The target is AMP-binding protein from Brevibacterium.

Target sequence: MPTRFDTILTDALIKEHTSTGAWENKTLLDHLEHWTAERPDSVVSRDPYGSHTYRQLSADTEACARALVDLGVQPGEVVGIHLPNWYEWLVIHLGALKAGAVTNGLIPIYRDREIGYMAKKAAVTVLFVPSRFRKFDYPDMVDRLRDGLPDLRHTIVLDSPGESPFEPRAGLERWTDFLERGAADESAGT

Starting minibinder sequence: QYLFFIYLDEETGLMEPLFIPADAFDDDEALRRDVEEQARENGIDDPEFIERIFRAARRAIERFR

Computed backbone of the complex, before any changes:
């Protein structure tokens, strides 16, 4: 049996404190909306370099969704998330859901062989990668794989902490530029 | 094979994305080590919070199977 790669992001996973039936019909987006309305300044994500609030996550999620739509991502298209479990993992997953896209989580230890197979099989159209993680150059991997990934149109590179800012090149842009375009496009709607 | 799992802590409101490898599905000690390692990478060292994540991960595995 080959390795099956699934994302399980349902109300069932949220439900350690509730019955499974009632919460299966609620999404992470419903939870985000509720907590943002009631507790916008509460911390949603924390790491050694800082913390992020629900207000911030809500705003970044909206900007990400708009930026995906601006890239031409259609409902049902697949967004690959090849990142460590950073705050931005949440932003991209929730932003993709708001854009009507499907997310495909790709664990950080996967390299050329696994990513080439899985991204092709899932028809990933937009891929998010770190610039570098545990001494590995992810943009260089994408350059090596791109000719074998016919559906991949865009790669968004997140600057890793302590690394030099990523220099954009053909098909590879910075996360901050991507997100800024979505933030600037507040009037477009989704 | 992995489960991608967002732990949502209703008490604190924290969302923690986690990756659970298949070799931890039937091995509680391995699961606990994986959860602790990922939590520490994100600056979480509260043992009770980590225990809540571990229990939620085990329930997610049970529902997946």
């Amino acid at each position: 049996m080959p390795t099956r790669f699934d994302t399980i992001l349902t109300d069932a996973l949220i439900k350690e404190h509730t019955s499974t039936g009632a919460w299966e019909n609620k999404t992470l987006l419903d939870h985000l909306e509720h907590w943002t309305a009631e507790r916008p300044d509460s911390v949603v994500s924390r790491d050694p370099y800082g913390s992020h609030t629900y207000r911030q996550l809500s705003a970044d999620t909206e900007a990400c969704a708009r930026a995906l739509v601006d890239l031409g991502v259609q409902p049902g298209e697949v967004v690959g998330i090849h990142l460590p479990n950073w705050y931005e993992w949440l932003v991209i997953h929730l932003g993709a859901l708001k854009a009507g896209a499907v997310t495909n989580g790709l664990i950080p230890i996967y390299r050329d062989r696994e990513i080439g197979y899985m991204a092709k099989k899932a028809a990933v159209t937009v891929l998010f990668v770190p610039s570098r993680f545990r001494k590995f150059d992810y943009p260089d991997m994408v350059d090596r794989l791109r000719d074998g990934l016919p559906d991949l149109r865009h790669t968004i590179v997140l600057d890793s902490p302590g690394e030099s800012p990523f220099e954009p090149r053909a098909g590879l842009e910075r996360w901050t530029d991507f997100l800024e375009r979505g933030a600037a496009d507040e009037s477009a709607g989704t | 094979q992995y489960l991608f799992f967002i732990y949502l802590d209703e008490e604190t409101g924290l969302m923690e994305p986690l990756f659970i490898p298949a070799d931890a599905f039937d091995d509680d000690e391995a699961l606990r080590r994986d959860v602790e390692e990922q939590a520490r990478e994100n600056g979480i060292d509260d043992p009770e919070f980590i225990e809540r994540i571990f229990r939620a991960a085990r329930r997610a595995i049970e529902r997946f199977r």

Every structure and every effect on binding described here is predicted by computer, not measured.

What happens with G13S, L14F and M15A on the binder's second strand? G13's backbone hydrogen-bonds to target Y54, L14 touches target V43 and V44, and M15 pairs backbones with V44 while packing against V44, Y54 and L90. Predicted binding is much weaker, and no reliable pose emerges. This stretch may be an anchor, though the trial cannot single out one mutation.

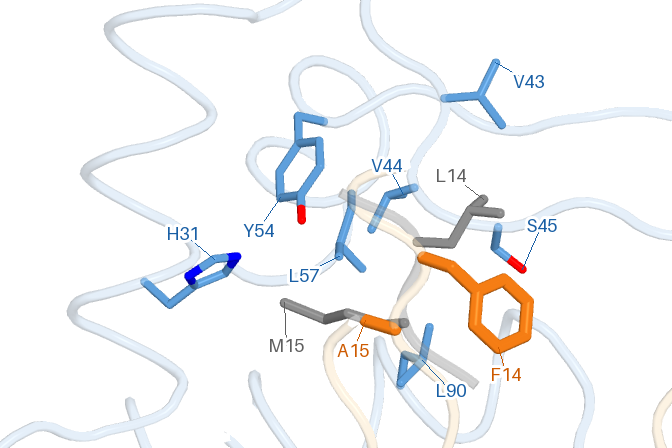
M15A and L14F, laid onto the earlier pose near target V43, V44 and Y54, with old side chains gray, new ones orange and target residues blue. Each close-up shows one of several predicted models, with close polar atoms joined by dashes; the text goes by what most predictions agree on, which may be fewer bonds.

How do the strand mutations F4P, P17L and F19W fare? Binder F4 covers target G105–I107, P17 meets target N85, W89 and L90, and F19 meets P84, N85, W89 and I107. Predicted binding is stronger, making this the running best. P4 touches W89, L17 keeps a backbone hydrogen bond to N85, and W19 hydrogen-bonds to N85 while covering W89 and G105–P108. The large indole plausibly takes over the surface F4 vacates.

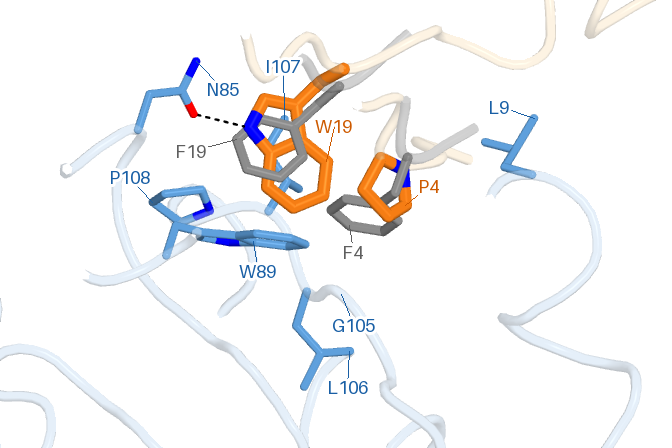
F19W and F4P beside target N85, W89 and G105–P108.

What about Y2F, I6T and F64L? On the binder's first strand, Y2 contacts target I107, I109 and Y110, and I6 sits among target L28, W89, L90 and H93; helical F64 has no lasting partner. Predicted binding weakens. F2 keeps its contacts and L64 reaches target E16, but T6 retains only L28. Polar threonine probably suits this largely hydrophobic patch poorly.

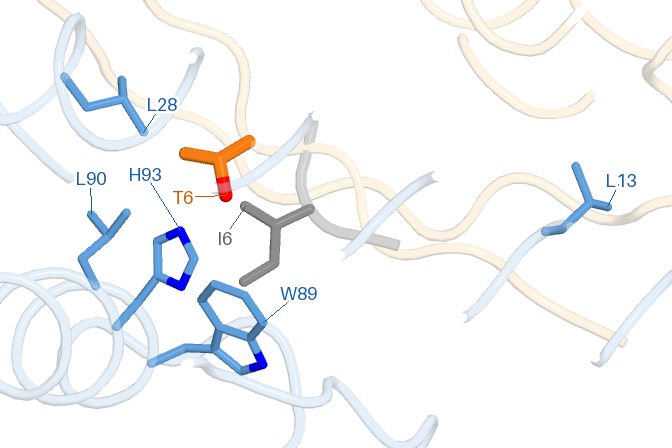
I6T with target L28, W89, L90 and H93.

Where do F5V, E10H and L14Y lead? Binder F5 has no stable contact, loop residue E10 grazes target H31 and W35, and L14 rests on target V43 and V44. The result is much weaker predicted binding. The binder shifts, bringing V5 to target T7, H10 to target R4–D6 and Y14 to V44 and S45. Losing W19's hydrogen bond to N85 may be part of the cost.

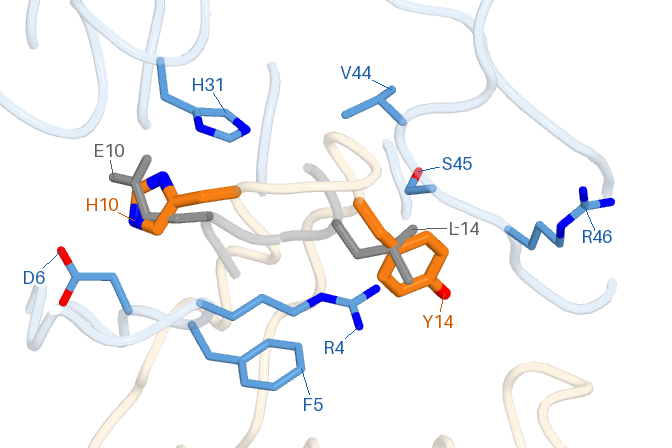
E10H and L14Y with target R4–D6 and V44–R46.

What follows from I6L, W19M and F64A? Binder I6 occupies the target's L28 patch, W19 spans target N85, W89 and G105–P108, and F64 has no regular contact. Predicted binding becomes much weaker. L6 holds only L28 and L90, M19 only I107, and A64 nothing. Neither I6's replacement nor W19's reaches W89, a likely contributor.

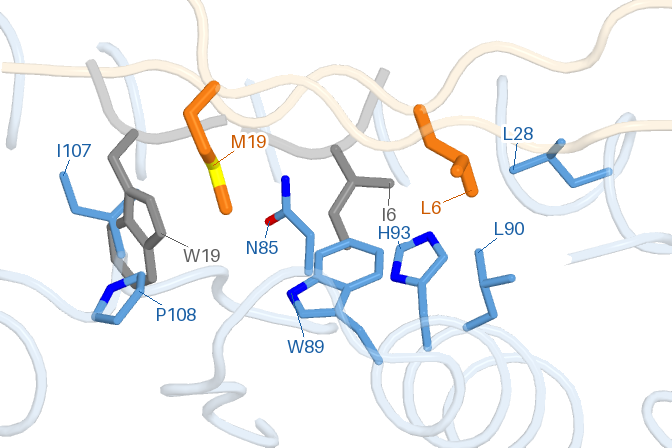
W19M and I6L around target L28, W89, L90 and I107.

How does the binder respond to Y2K, R63M and F64L? Y2 lies against target I107, I109 and Y110, while R63 and F64 on the second helix lack steady partners. Predicted binding is essentially unchanged. K2 keeps I107 and the backbone hydrogen bond to Y110, and M63 and L64 stay unengaged, suggesting that the ring at position 2 is dispensable.

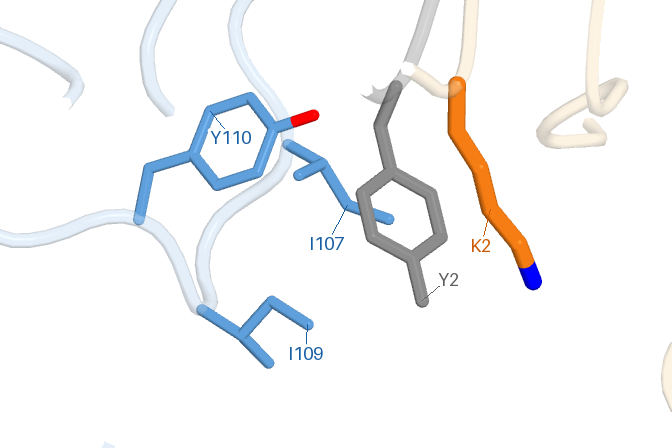
Y2K beside target I107, I109 and Y110.

What do T12Y, A60M and F64V do? Binder loop residue T12 brushes target W35 and V43; helical A60 and F64 make no sustained contact. Much weaker binding is predicted, with no dependable pose. The old contacts offer little explanation, though added bulk could disturb the loop or helix.

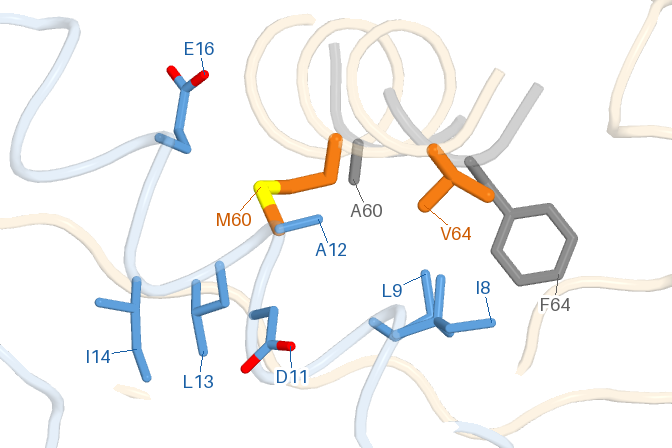
F64V and A60M, laid onto the earlier pose near target L9, A12, L13 and E16.

What is the effect of L8A alone, where the binder's first strand leans on target H31? Predicted binding is stronger, and this becomes the running best. A8 still touches H31, which now also meets binder M15 and hydrogen-bonds to binder E10. The smaller side chain seems to let its neighbours approach, outweighing the loss of Y2's bond to target Y110 and M15's contact with target L28.

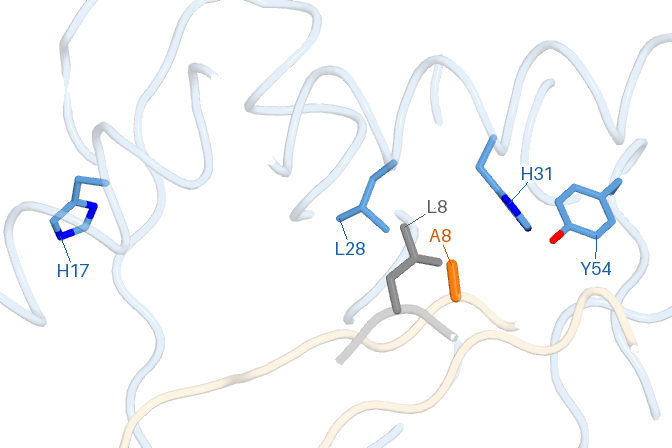
L8A near target L28, H31 and Y54.

How do M15L, A22F and R63W compare? Binder M15 packs against target H31, V44 and L90, loop residue A22 skims target F5 and L9, and R63 has no steady partner. They give weaker predicted binding and a shifted pose. F22 settles on F5 and L9, and W63 on target E16, T20, A22 and W23, but L15 loses H31. The added aromatic contacts may pull the binder out of position.

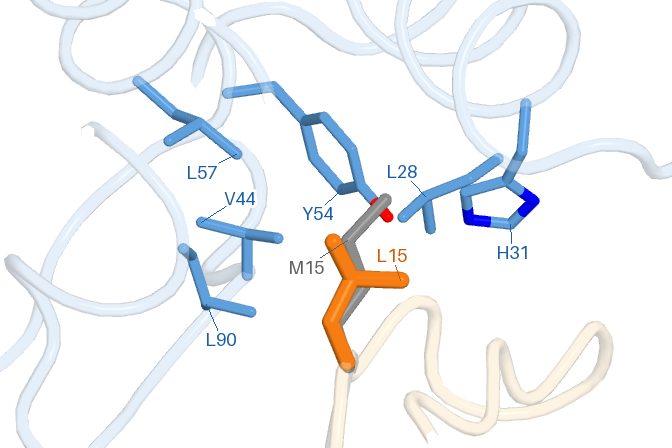
M15L among target H31, V44, Y54 and L90.

And Q1N, A8L and R63K? The binder's terminal Q1 touches target F5 and L9, A8 touches target H31, and R63 remains unengaged. Predicted binding comes out weaker. N1 only grazes target T3, Y110 and M118, and K63 finds no partner. L8 adds target L28, but E10's bond to H31 disappears, consistent with leucine crowding this spot.

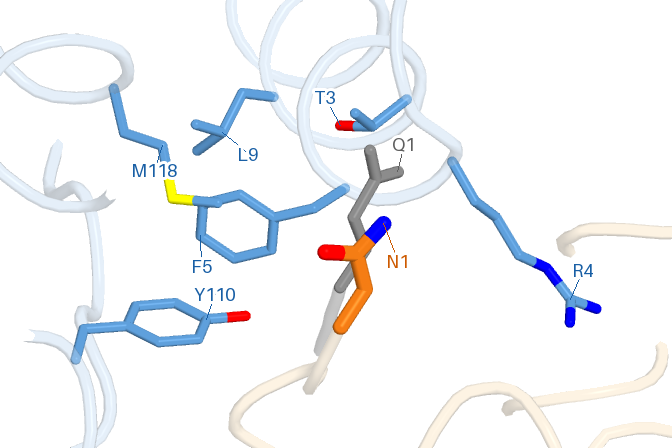
Q1N near target T3, F5, L9 and Y110.

What does I6V do by itself, given binder I6's contacts with target L28, W89, L90 and H93? Predicted binding holds steady. V6 gives up only H93, so a smaller hydrophobic side chain, still branched at the beta carbon, appears sufficient.

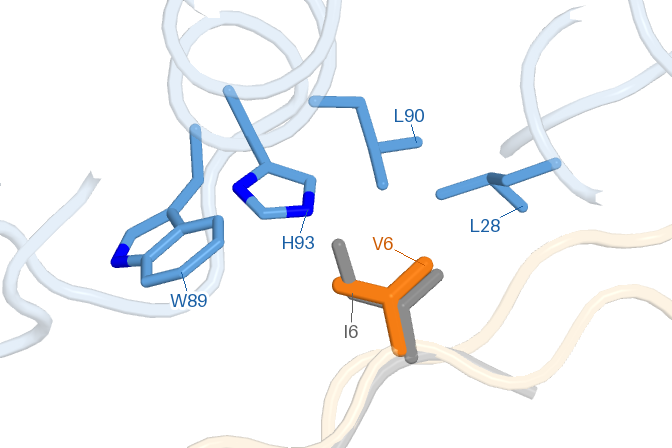
I6V against target L28, W89, L90 and H93.

How about L14I, where the binder's second strand meets target V43 and V44? Predicted binding stays about the same. I14 keeps both contacts, as expected of a similarly sized hydrophobic residue. Binder Y2 regains its bond to target Y110 without evident benefit.

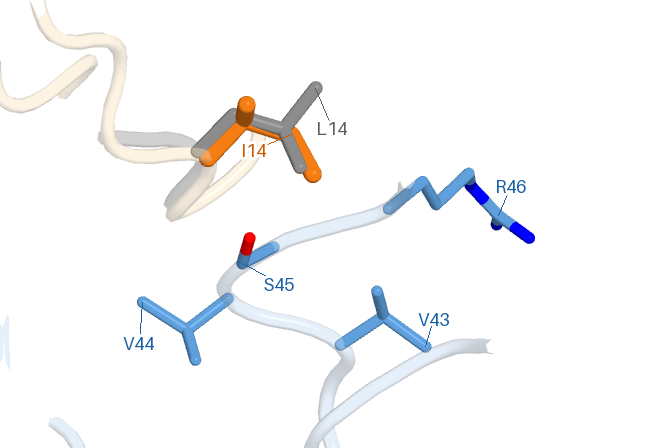
L14I alongside target V43–R46.

What comes of W19T, F25W and F64W? Binder W19 engages target N85, W89 and G105–P108, loop residue F25 has no lasting contact, and F64 now touches target A12 and E16. Predicted binding is far weaker, and the pose moves. T19 keeps just I107, W64 just A12, and W25 stays unengaged. Losing the broad indole at 19 is again a plausible cause.

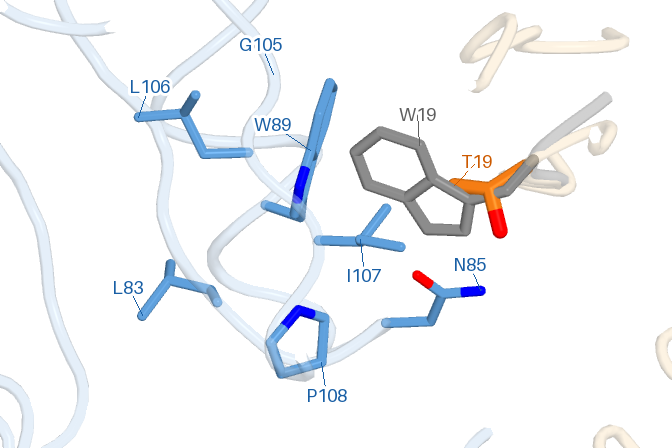
W19T near target N85, W89 and G105–P108.

What happens with A60N, at a binder helix position without a steady target contact? There is no appreciable change in predicted binding. N60 makes no lasting contact either, presumably leaving the interface undisturbed.

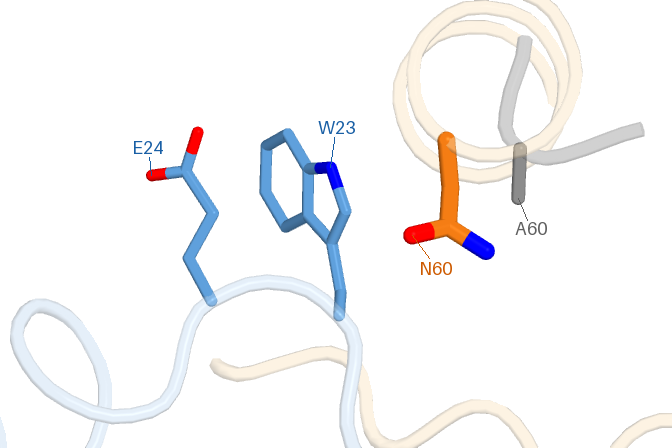
A60N near target W23 and E24.

How does D9I fare, at a binder strand position that only brushes target H31 and W35? Much weaker binding is predicted. I9 finds no steady partner, the pose shifts, and binder E10 loses its bond to H31. Aspartate's own contacts hardly explain this; it may help shape the adjoining turn.

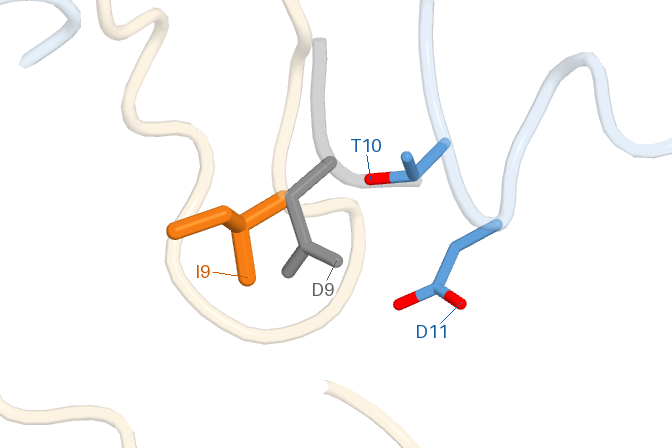
D9I with target T10 and D11.

What results from I6V, E10P and N42A together? Binder I6 sits in the target's L28 patch, E10 hydrogen-bonds to target H31, and N42 on the first helix grazes target N85. Predicted binding strengthens, giving a new running best. V6 keeps L28, W89 and L90, P10 skims H31 and W35, A42 has no steady partner, and Y2 regains its bond to Y110. Since I6V alone is neutral, the other mutations probably contribute, perhaps through proline stiffening the loop.

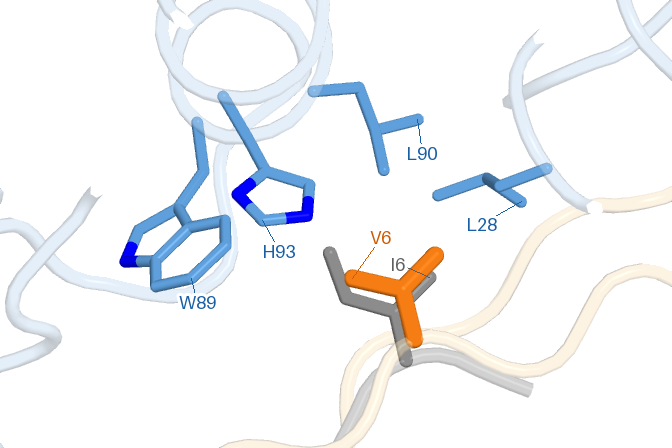
I6V with target L28, W89, L90 and H93.

Which design is best overall? It carries F4P, I6V, L8A, E10P, P17L, F19W and N42A, with a confidently modelled interface and much stronger predicted binding than the start.

Final sequence: QYLPFVYADPETGLMELLWIPADAFDDDEALRRDVEEQAREAGIDDPEFIERIFRAARRAIERFR

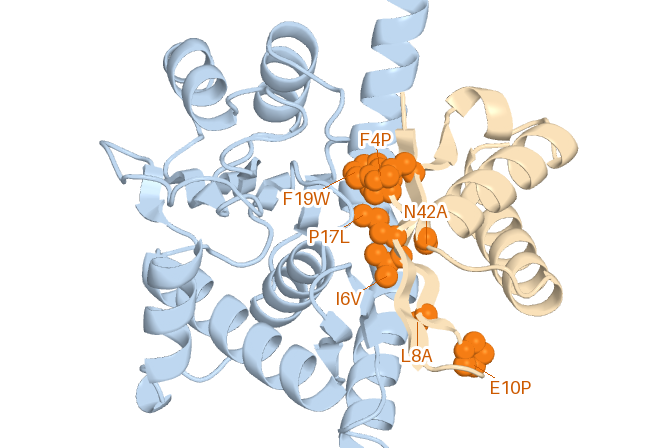
The final complex, with the target pale blue, the binder pale orange and side chains that differ from the start as orange spheres.

So what does this target want from a binder? The predictions favor two strands carrying most of the interface. Binder position 19 is best served by tryptophan, spanning target N85, W89 and G105–P108, with P4 and L17 alongside. Position 6 suits valine or isoleucine against target L28, W89 and L90, and position 8 a small residue beside target H31. Leucine or isoleucine at 14 covers target V43 and V44, while G13 and M15 supply backbone bonds to target Y54 and V44.

The predictions disfavor isoleucine in place of D9. With less certainty, because these mutations come in groups, they also disfavor shrinking W19, replacing M15, threonine or leucine at 6, and aromatics at 12 or 14.